# Designing a minibinder against a type I restriction enzyme R protein domain

The target was a type I restriction enzyme R protein N-terminal domain-containing protein from the Parcubacteria group.

Target sequence: MRKNDFGHELIKGKIAEIIFELMFRESGKFSVFRFGYEYTEEYLAQHRLKTKFPQVINNISDSPDFLLITEDKSQVYLVEVKYSSRLFKQDMVKIADKLNKRWEPAYLFVVSKDGFYFDPANTIINRKGEIKKLSEKWISQGIQNKNFALAKEFLLDHKHQSKPSG

Starting minibinder: SLEARLIKQLEKEIDKEFDAERKYYKALEKYLRSVFDGDDDVDDYLDAAEDAFADYLQAQIRLLKQAQKLAKDNQ

The two are predicted to dock like this:
């Protein structure tokens, strides 16, 4: 039970990242760069790495998932992506605080049951965990609706991820 | 302008991060192959892969810090 719950949350997190990447690229407004060290780290012993390179491991802690560069190359954004079915304010503050410890200023993007949410981590902290819907100024509503239909298909239907016949 | 210079430097750091990532993948592949083959030198390959991973993380940290610097200028 606990292993299946952990695996489902990992998969949902990865799907949320893919949806973010596809949606922001589709907008035509950003170059999107994904930081991807995590999926090769598992082949090396984490305890040994922490012993051998403690400062490097500590410095990369809680780093954002994505770098956005606007097409006119005038602005740069660091973005952490999460899936969260419910937007509990305690959880949003905790995530935003971790992100701001080393990576201020950065944005938190959340895929939730009812839409996409996007705010600077500082704003989330100042508003005590409130995070607002992704504005049309970033991504048009049409593109948001298209990608959220895709998000619902993959994130909200658990029958495909378990043994439904057995 | 200063922003244009910093963006160009950011793009150079992206290239360096890709180069370090590629070097890490090559070192990791050699380590994994040495494990699969039962190579006597597997510990040497592991050390090399760990060093390359640390170099890759350092390149990523430099890229993140340059991006952070530019993100502060957005404000």
């Amino acid at each position: 039970m606990r292993k299946n719950d952990f695996g489902h949350e990992l998969i949902k997190g990865k799907i949320a990242e893919i949806i973010f990447e596809l949606m922001f690229r589709e907008s035509g407004k950003f170059s999107v760069f994904r930081f991807g060290y995590e999926y090769t780290e598992e082949y090396l012993a984490q305890h040994r790495l922490k012993t051998k390179f403690p400062q490097v491991i500590n410095n990369i802690s809680d780093s954002p998932d994505f770098l956005l560069i606007t097409e006119d190359k005038s602005q740069v954004y660091l973005v952490e992506v999460k899936y969260s079915s419910r937007l509990f304010k305690q959880d949003m503050v905790k995530i935003a605080d971790k992100l701001n410890k080393r990576w201020e200023p950065a944005y938190l993007f959340v895929v939730s049951k009812d839409g996409f949410y996007f705010d600077p981590a500082n704003t989330i902290i100042n508003r005590k965990g409130e995070i607002k819907k992704l504005s049309e100024k970033w991504i048009s509503q049409g593109i948001q609706n298209k990608n959220f239909a895709l998000a619902k298909e993959f994130l909200l239907d658990h029958k495909h991820q378990s043994k439904p016949s057995g | 302008s200063l922003e244009a210079r910093l963006i160009k430097q950011l793009e150079k750091e992206i290239d360096k991060e890709f180069d370090a990532e590629r070097k890490y993948y090559k070192a990791l592949e050699k380590y994994l192959r040495s494990v699969f083959d039962g190579d006597d030198d597997v510990d040497d390959y592991l050390d090399a892969a760990e060093d390359a991973f640390a170099d890759y993380l350092q390149a990523q940290i430099r890229l993140l810090k340059q991006a952070q610097k530019l993100a502060k200028d957005n404000q």

All structures here were computed, and every gain, loss or unchanged result is an estimate rather than a measurement.

## The second helix and the target's sheet

The first variant, L64A, ranked better than the starting design. Leu64, on the binder's second helix, had rested against the target's Phe35, Pro64 and Trp103. Alanine gave up Pro64 but kept both aromatic partners, suggesting that a methyl group fitted this spot more comfortably. On the first helix, Tyr24 also traded target Leu44 for packing and a hydrogen bond with Glu41. This variant became the reference, the best design so far and the basis for further replacements.

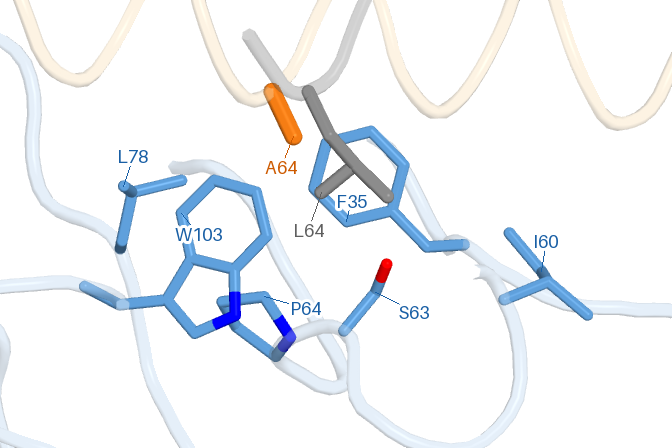
L64A, with the old side chain in gray, the new one in orange, and target residues including Phe35, Pro64 and Trp103 in blue. Dashes in these pictures mark polar contacts in a single prediction; the discussion ignores those that don't recur across predictions.

Q60K ranked far worse than the reference. The binder's Gln60 had lain against target Phe35 and Ile60 while hydrogen bonding to the Gly36 backbone. With lysine, the complex could not be modelled reliably. A longer, charged side chain was probably a poor substitute for a neutral amide in these greasy surroundings.

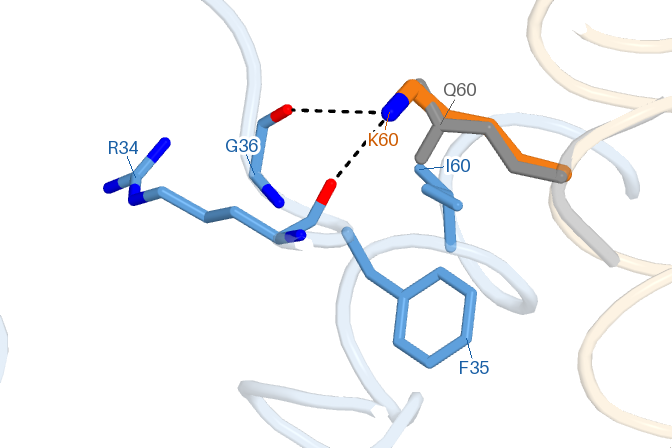
Q60K beside target Phe35, Gly36 and Ile60.

Predicted binding was much weaker with A67Y. The binder's Ala67 had sat against Leu67 in a target strand, and the tyrosine variant found no dependable binding position. The likeliest explanation was that the ring had no room between helix and sheet.

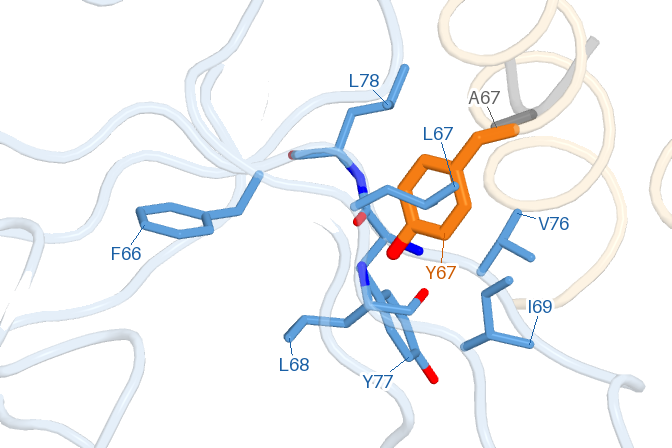
A67Y overlaid on the earlier design's pose, near target Leu67, Ile69, Val76 and Leu78.

## The ends of the helices and the target's 40s region

E3D, near the binder's N-terminus, lowered predicted affinity. Glu3 had only grazed target Ser74, and the shorter aspartate made no consistent contact. The binder's Glu11 also stopped packing against target Lys73. These small losses did not clearly account for the drop.

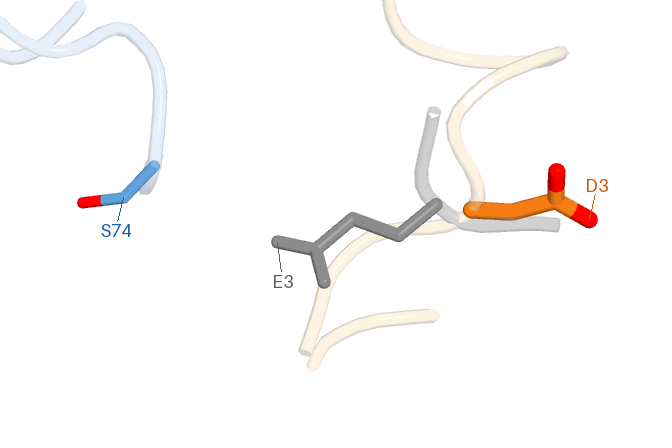
E3D near target Ser74.

The L46Y variant ranked worse. Leu46, early in the second helix, had leaned on target Arg48. Tyrosine kept that contact, reached Leu44 and hydrogen bonded to the Ala45 backbone. Despite further gains elsewhere, the binder lost Tyr24's interactions with target Glu41 and Glu11's salt bridge to target Lys73. The larger ring may have shifted the binder at the expense of more useful contacts.

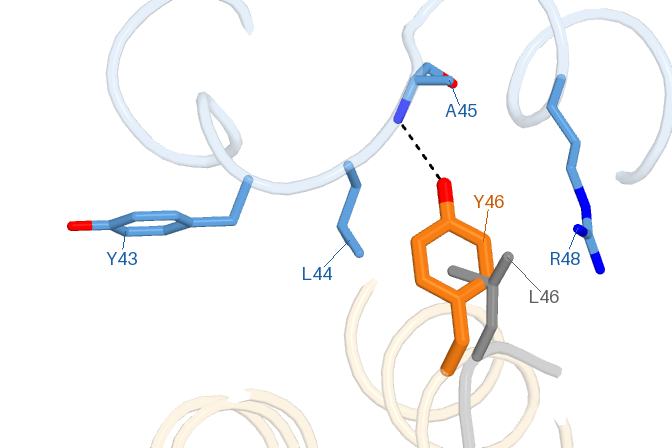
L46Y with target Leu44, Ala45 and Arg48.

Y24Q was predicted to be strongly deleterious. The binder's Tyr24 had both packed against and hydrogen bonded to target Glu41. Glutamine preserved the hydrogen bond but not the packing, and the binder's Ile61 lost touch with target Ile60. This suggested that the ring's broad surface mattered, and that a polar group alone could not replace it.

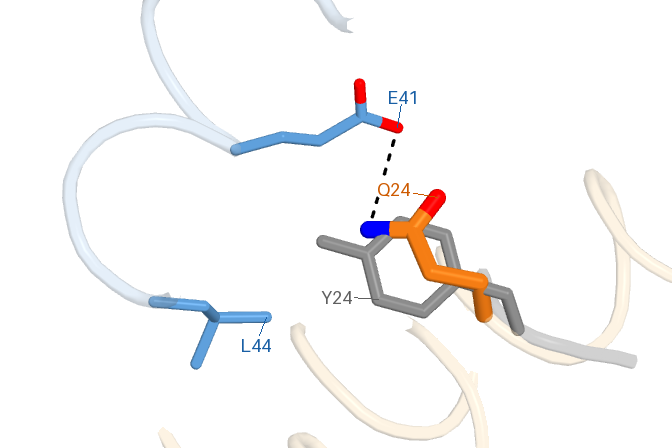
Y24Q beside target Glu41 and Leu44.

With D47Y, predicted affinity was essentially unchanged. Asp47 on the second helix had formed a salt bridge with target Lys52, whereas tyrosine merely brushed Arg48 and Lys52. The binder's Tyr25 gained a hydrogen bond to target Glu41. Either that compensated or the salt bridge was worth little, and the reference was retained.

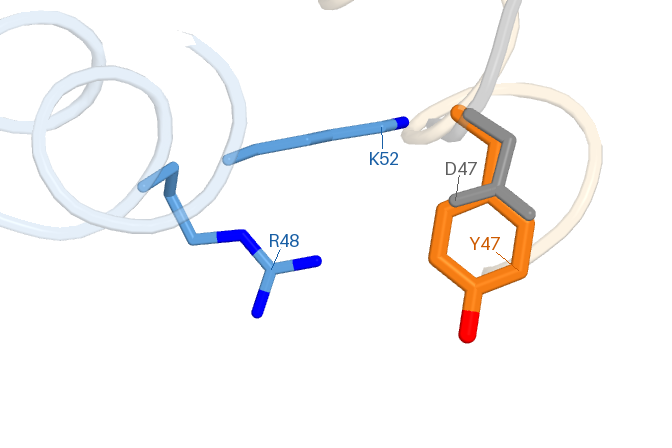
D47Y near target Arg48 and Lys52.

## Around the target's Trp103 and Pro105

A64N made predicted binding much weaker. The binder's Ala64 had nestled against target Phe35 and Trp103, but asparagine yielded no trustworthy complex. Since the larger leucine had been tolerated, size alone was an unlikely cause. More plausibly, the amide had to shed water without finding hydrogen bond partners in a nonpolar site.

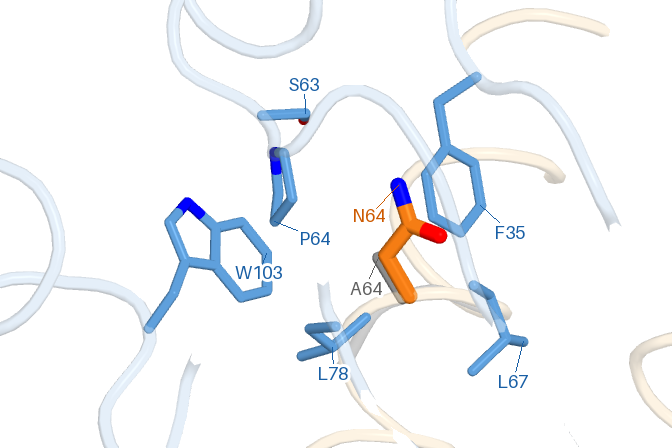
A64N overlaid on the earlier design's pose, with target Phe35, Pro64 and Trp103.

K72H was predicted to be neutral and was not carried forward. Lys72, near the binder's C-terminus, had touched target Pro105. Histidine kept that contact and added packing and hydrogen bonds with Glu104, including its backbone. At the rim of an interface, such bonds may do little more than replace those made with water.

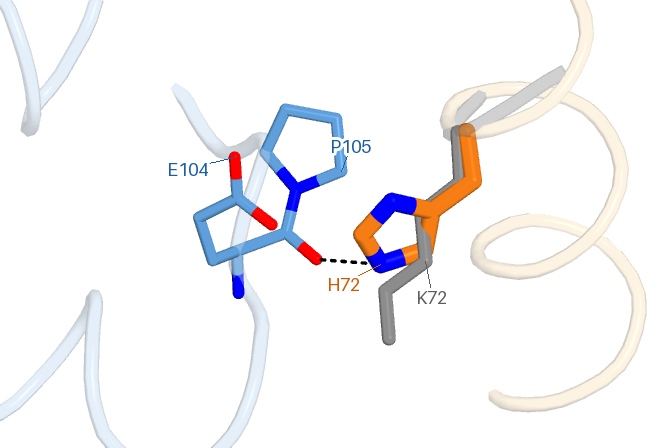
K72H with target Glu104 and Pro105.

The neighboring replacement, A71V, ranked far worse. The binder's Ala71 had also rested on target Pro105, but with valine the binder's placement became uncertain. Valine branches close to the backbone and suits helices less well than alanine, so either crowding or a less stable helix could have been responsible.

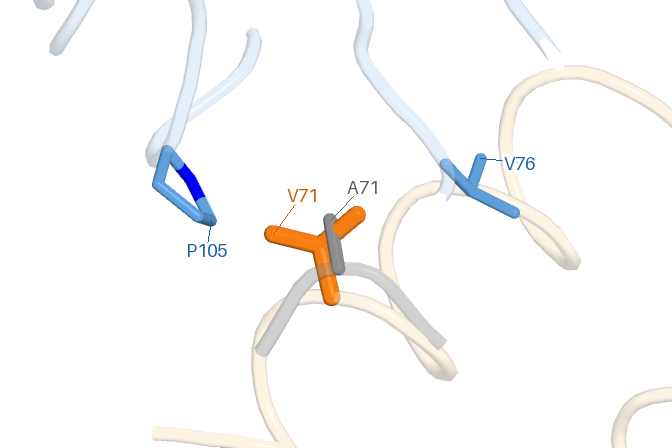
A71V near target Val76 and Pro105.

## Near the target's Lys73, Lys52 and Phe33

I7D left predicted binding about the same. Ile7 on the first helix had packed against target Lys73. Aspartate formed no lasting contact, even with that positive charge nearby, so the original packing appeared dispensable. The reference kept its isoleucine.

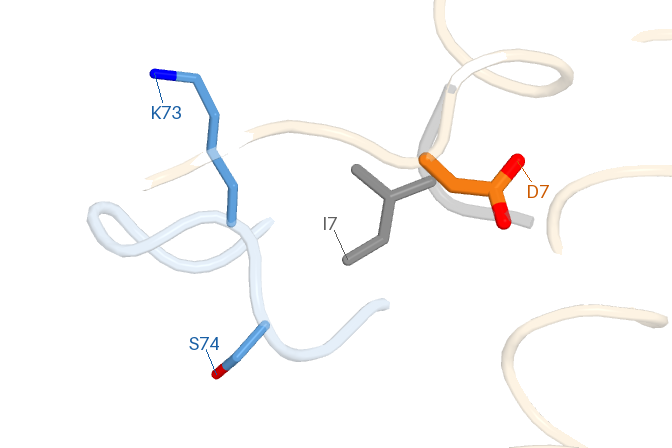
I7D near target Lys73 and Ser74.

E50Q ranked level with the reference and was also set aside. The binder's Glu50 had made salt bridges to target Arg48 and Lys52 and packed against Leu49. Neutral glutamine only skimmed Leu44, Arg48 and Leu49, while the binder's Tyr24 regained target Leu44. As at position 47, the charge pairing seemed to offer little net benefit.

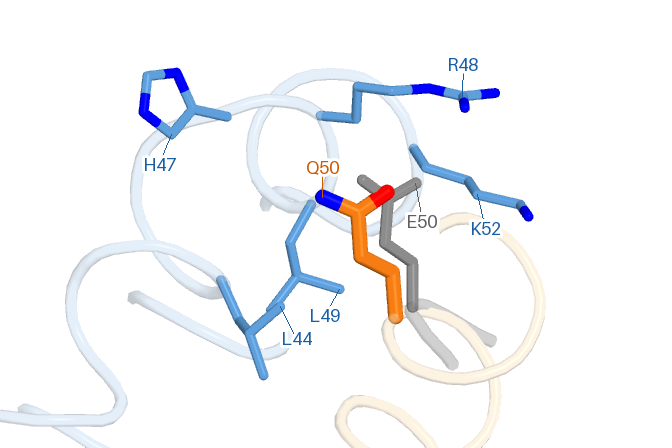
E50Q with target Leu44, Arg48, Leu49 and Lys52.

F18M had no appreciable effect on predicted affinity. Although the binder's Phe18 had touched target Phe33 in the starting design, it had no persistent partner in the reference, and neither did methionine. There was apparently little to lose or gain, and phenylalanine stayed.

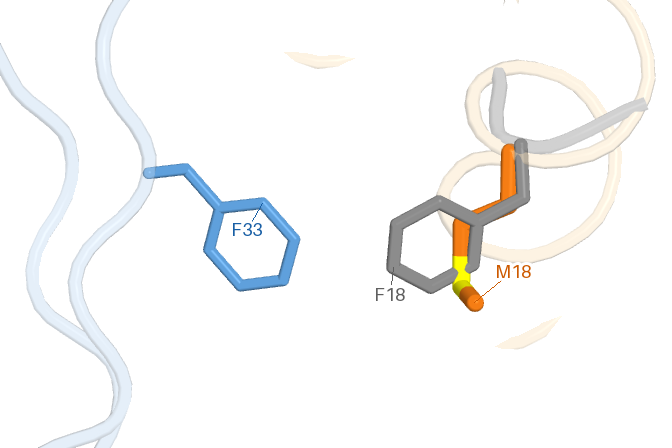
F18M near target Phe33.

One position earlier, E17Y was predicted to be beneficial. Glu17 had made no regular contact, whereas tyrosine packed onto target Phe33. The binder's Leu63 also met Phe33, while its Leu10 and Ala67 reached target Ile69 and Val76, respectively. This wider nonpolar coverage of the sheet probably outweighed the loss of Glu11's salt bridge to target Lys73. The variant, carrying L64A and E17Y, became the new reference.

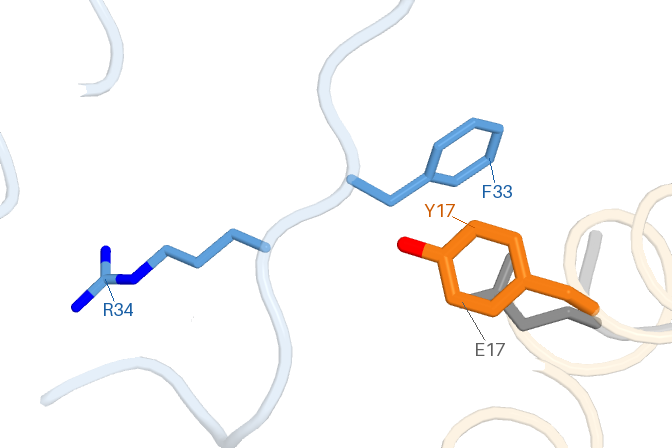
E17Y with target Phe33 and Arg34.

D51N raised predicted affinity over that reference and was kept. Asp51 on the second helix had formed a salt bridge with target Lys52, while asparagine only lightly touched target Lys52 and Phe53. The binder's Leu32 gained contact with target Tyr43, and the binder's Phe53 lost target Ala45. The contacts did not readily explain the gain, though removing a charge beside the binder's Asp47 and Glu50 may have eased repulsion within the helix.

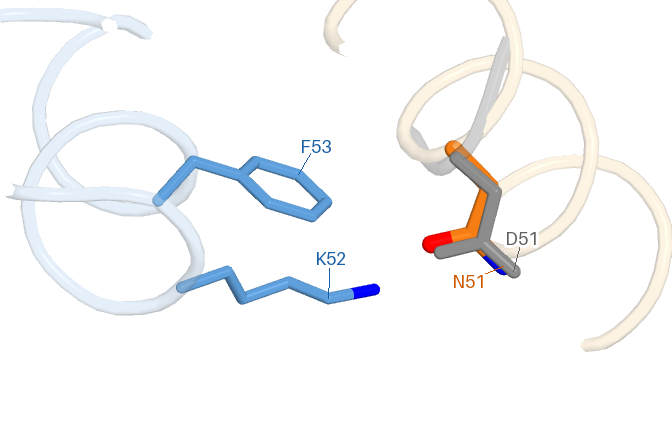
D51N near target Lys52 and Phe53.

## What this target wants from a binder

The best design combined L64A, E17Y and D51N. It ranked far better than the start, and its interface was modelled with confidence.

Final sequence: SLEARLIKQLEKEIDKYFDAERKYYKALEKYLRSVFDGDDDVDDYLDAAENAFADYLQAQIRLAKQAQKLAKDNQ

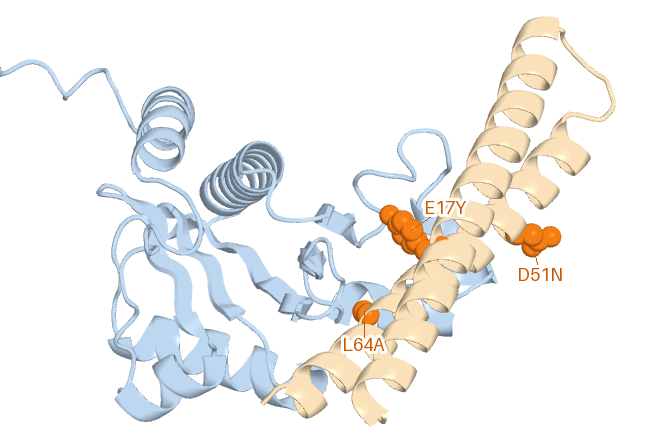
The final complex, with the target in pale blue, the binder in pale orange and side chains that differ from the start as orange spheres.

The predictions favored a closely fitting second helix, with alanine at binder position 64 against target Phe35 and Trp103, at 67 against Leu67 and Val76, and at 71 against Pro105. They also favored neutral glutamine at 60, within reach of the target's Gly36 backbone. The binder's Phe53, Leu57, Ile61 and Leu63 supplied further packing, and its Gln68 bonded to the target backbone, though none of these was varied.

On the first helix, the predictions preferred tyrosine at 17, against target Phe33, and at 24, near target Glu41 and Leu44. Salt bridges to target Arg48 and Lys52 appeared individually expendable, and neutral asparagine was preferred at binder position 51. Positions 7, 18 and 72 tolerated the replacements tried.

The predictions argued most strongly against added bulk at 67 or 71, a polar amide at 64, a positive charge at 60 and loss of the ring at 24. They also disfavored tyrosine at 46 and aspartate at 3.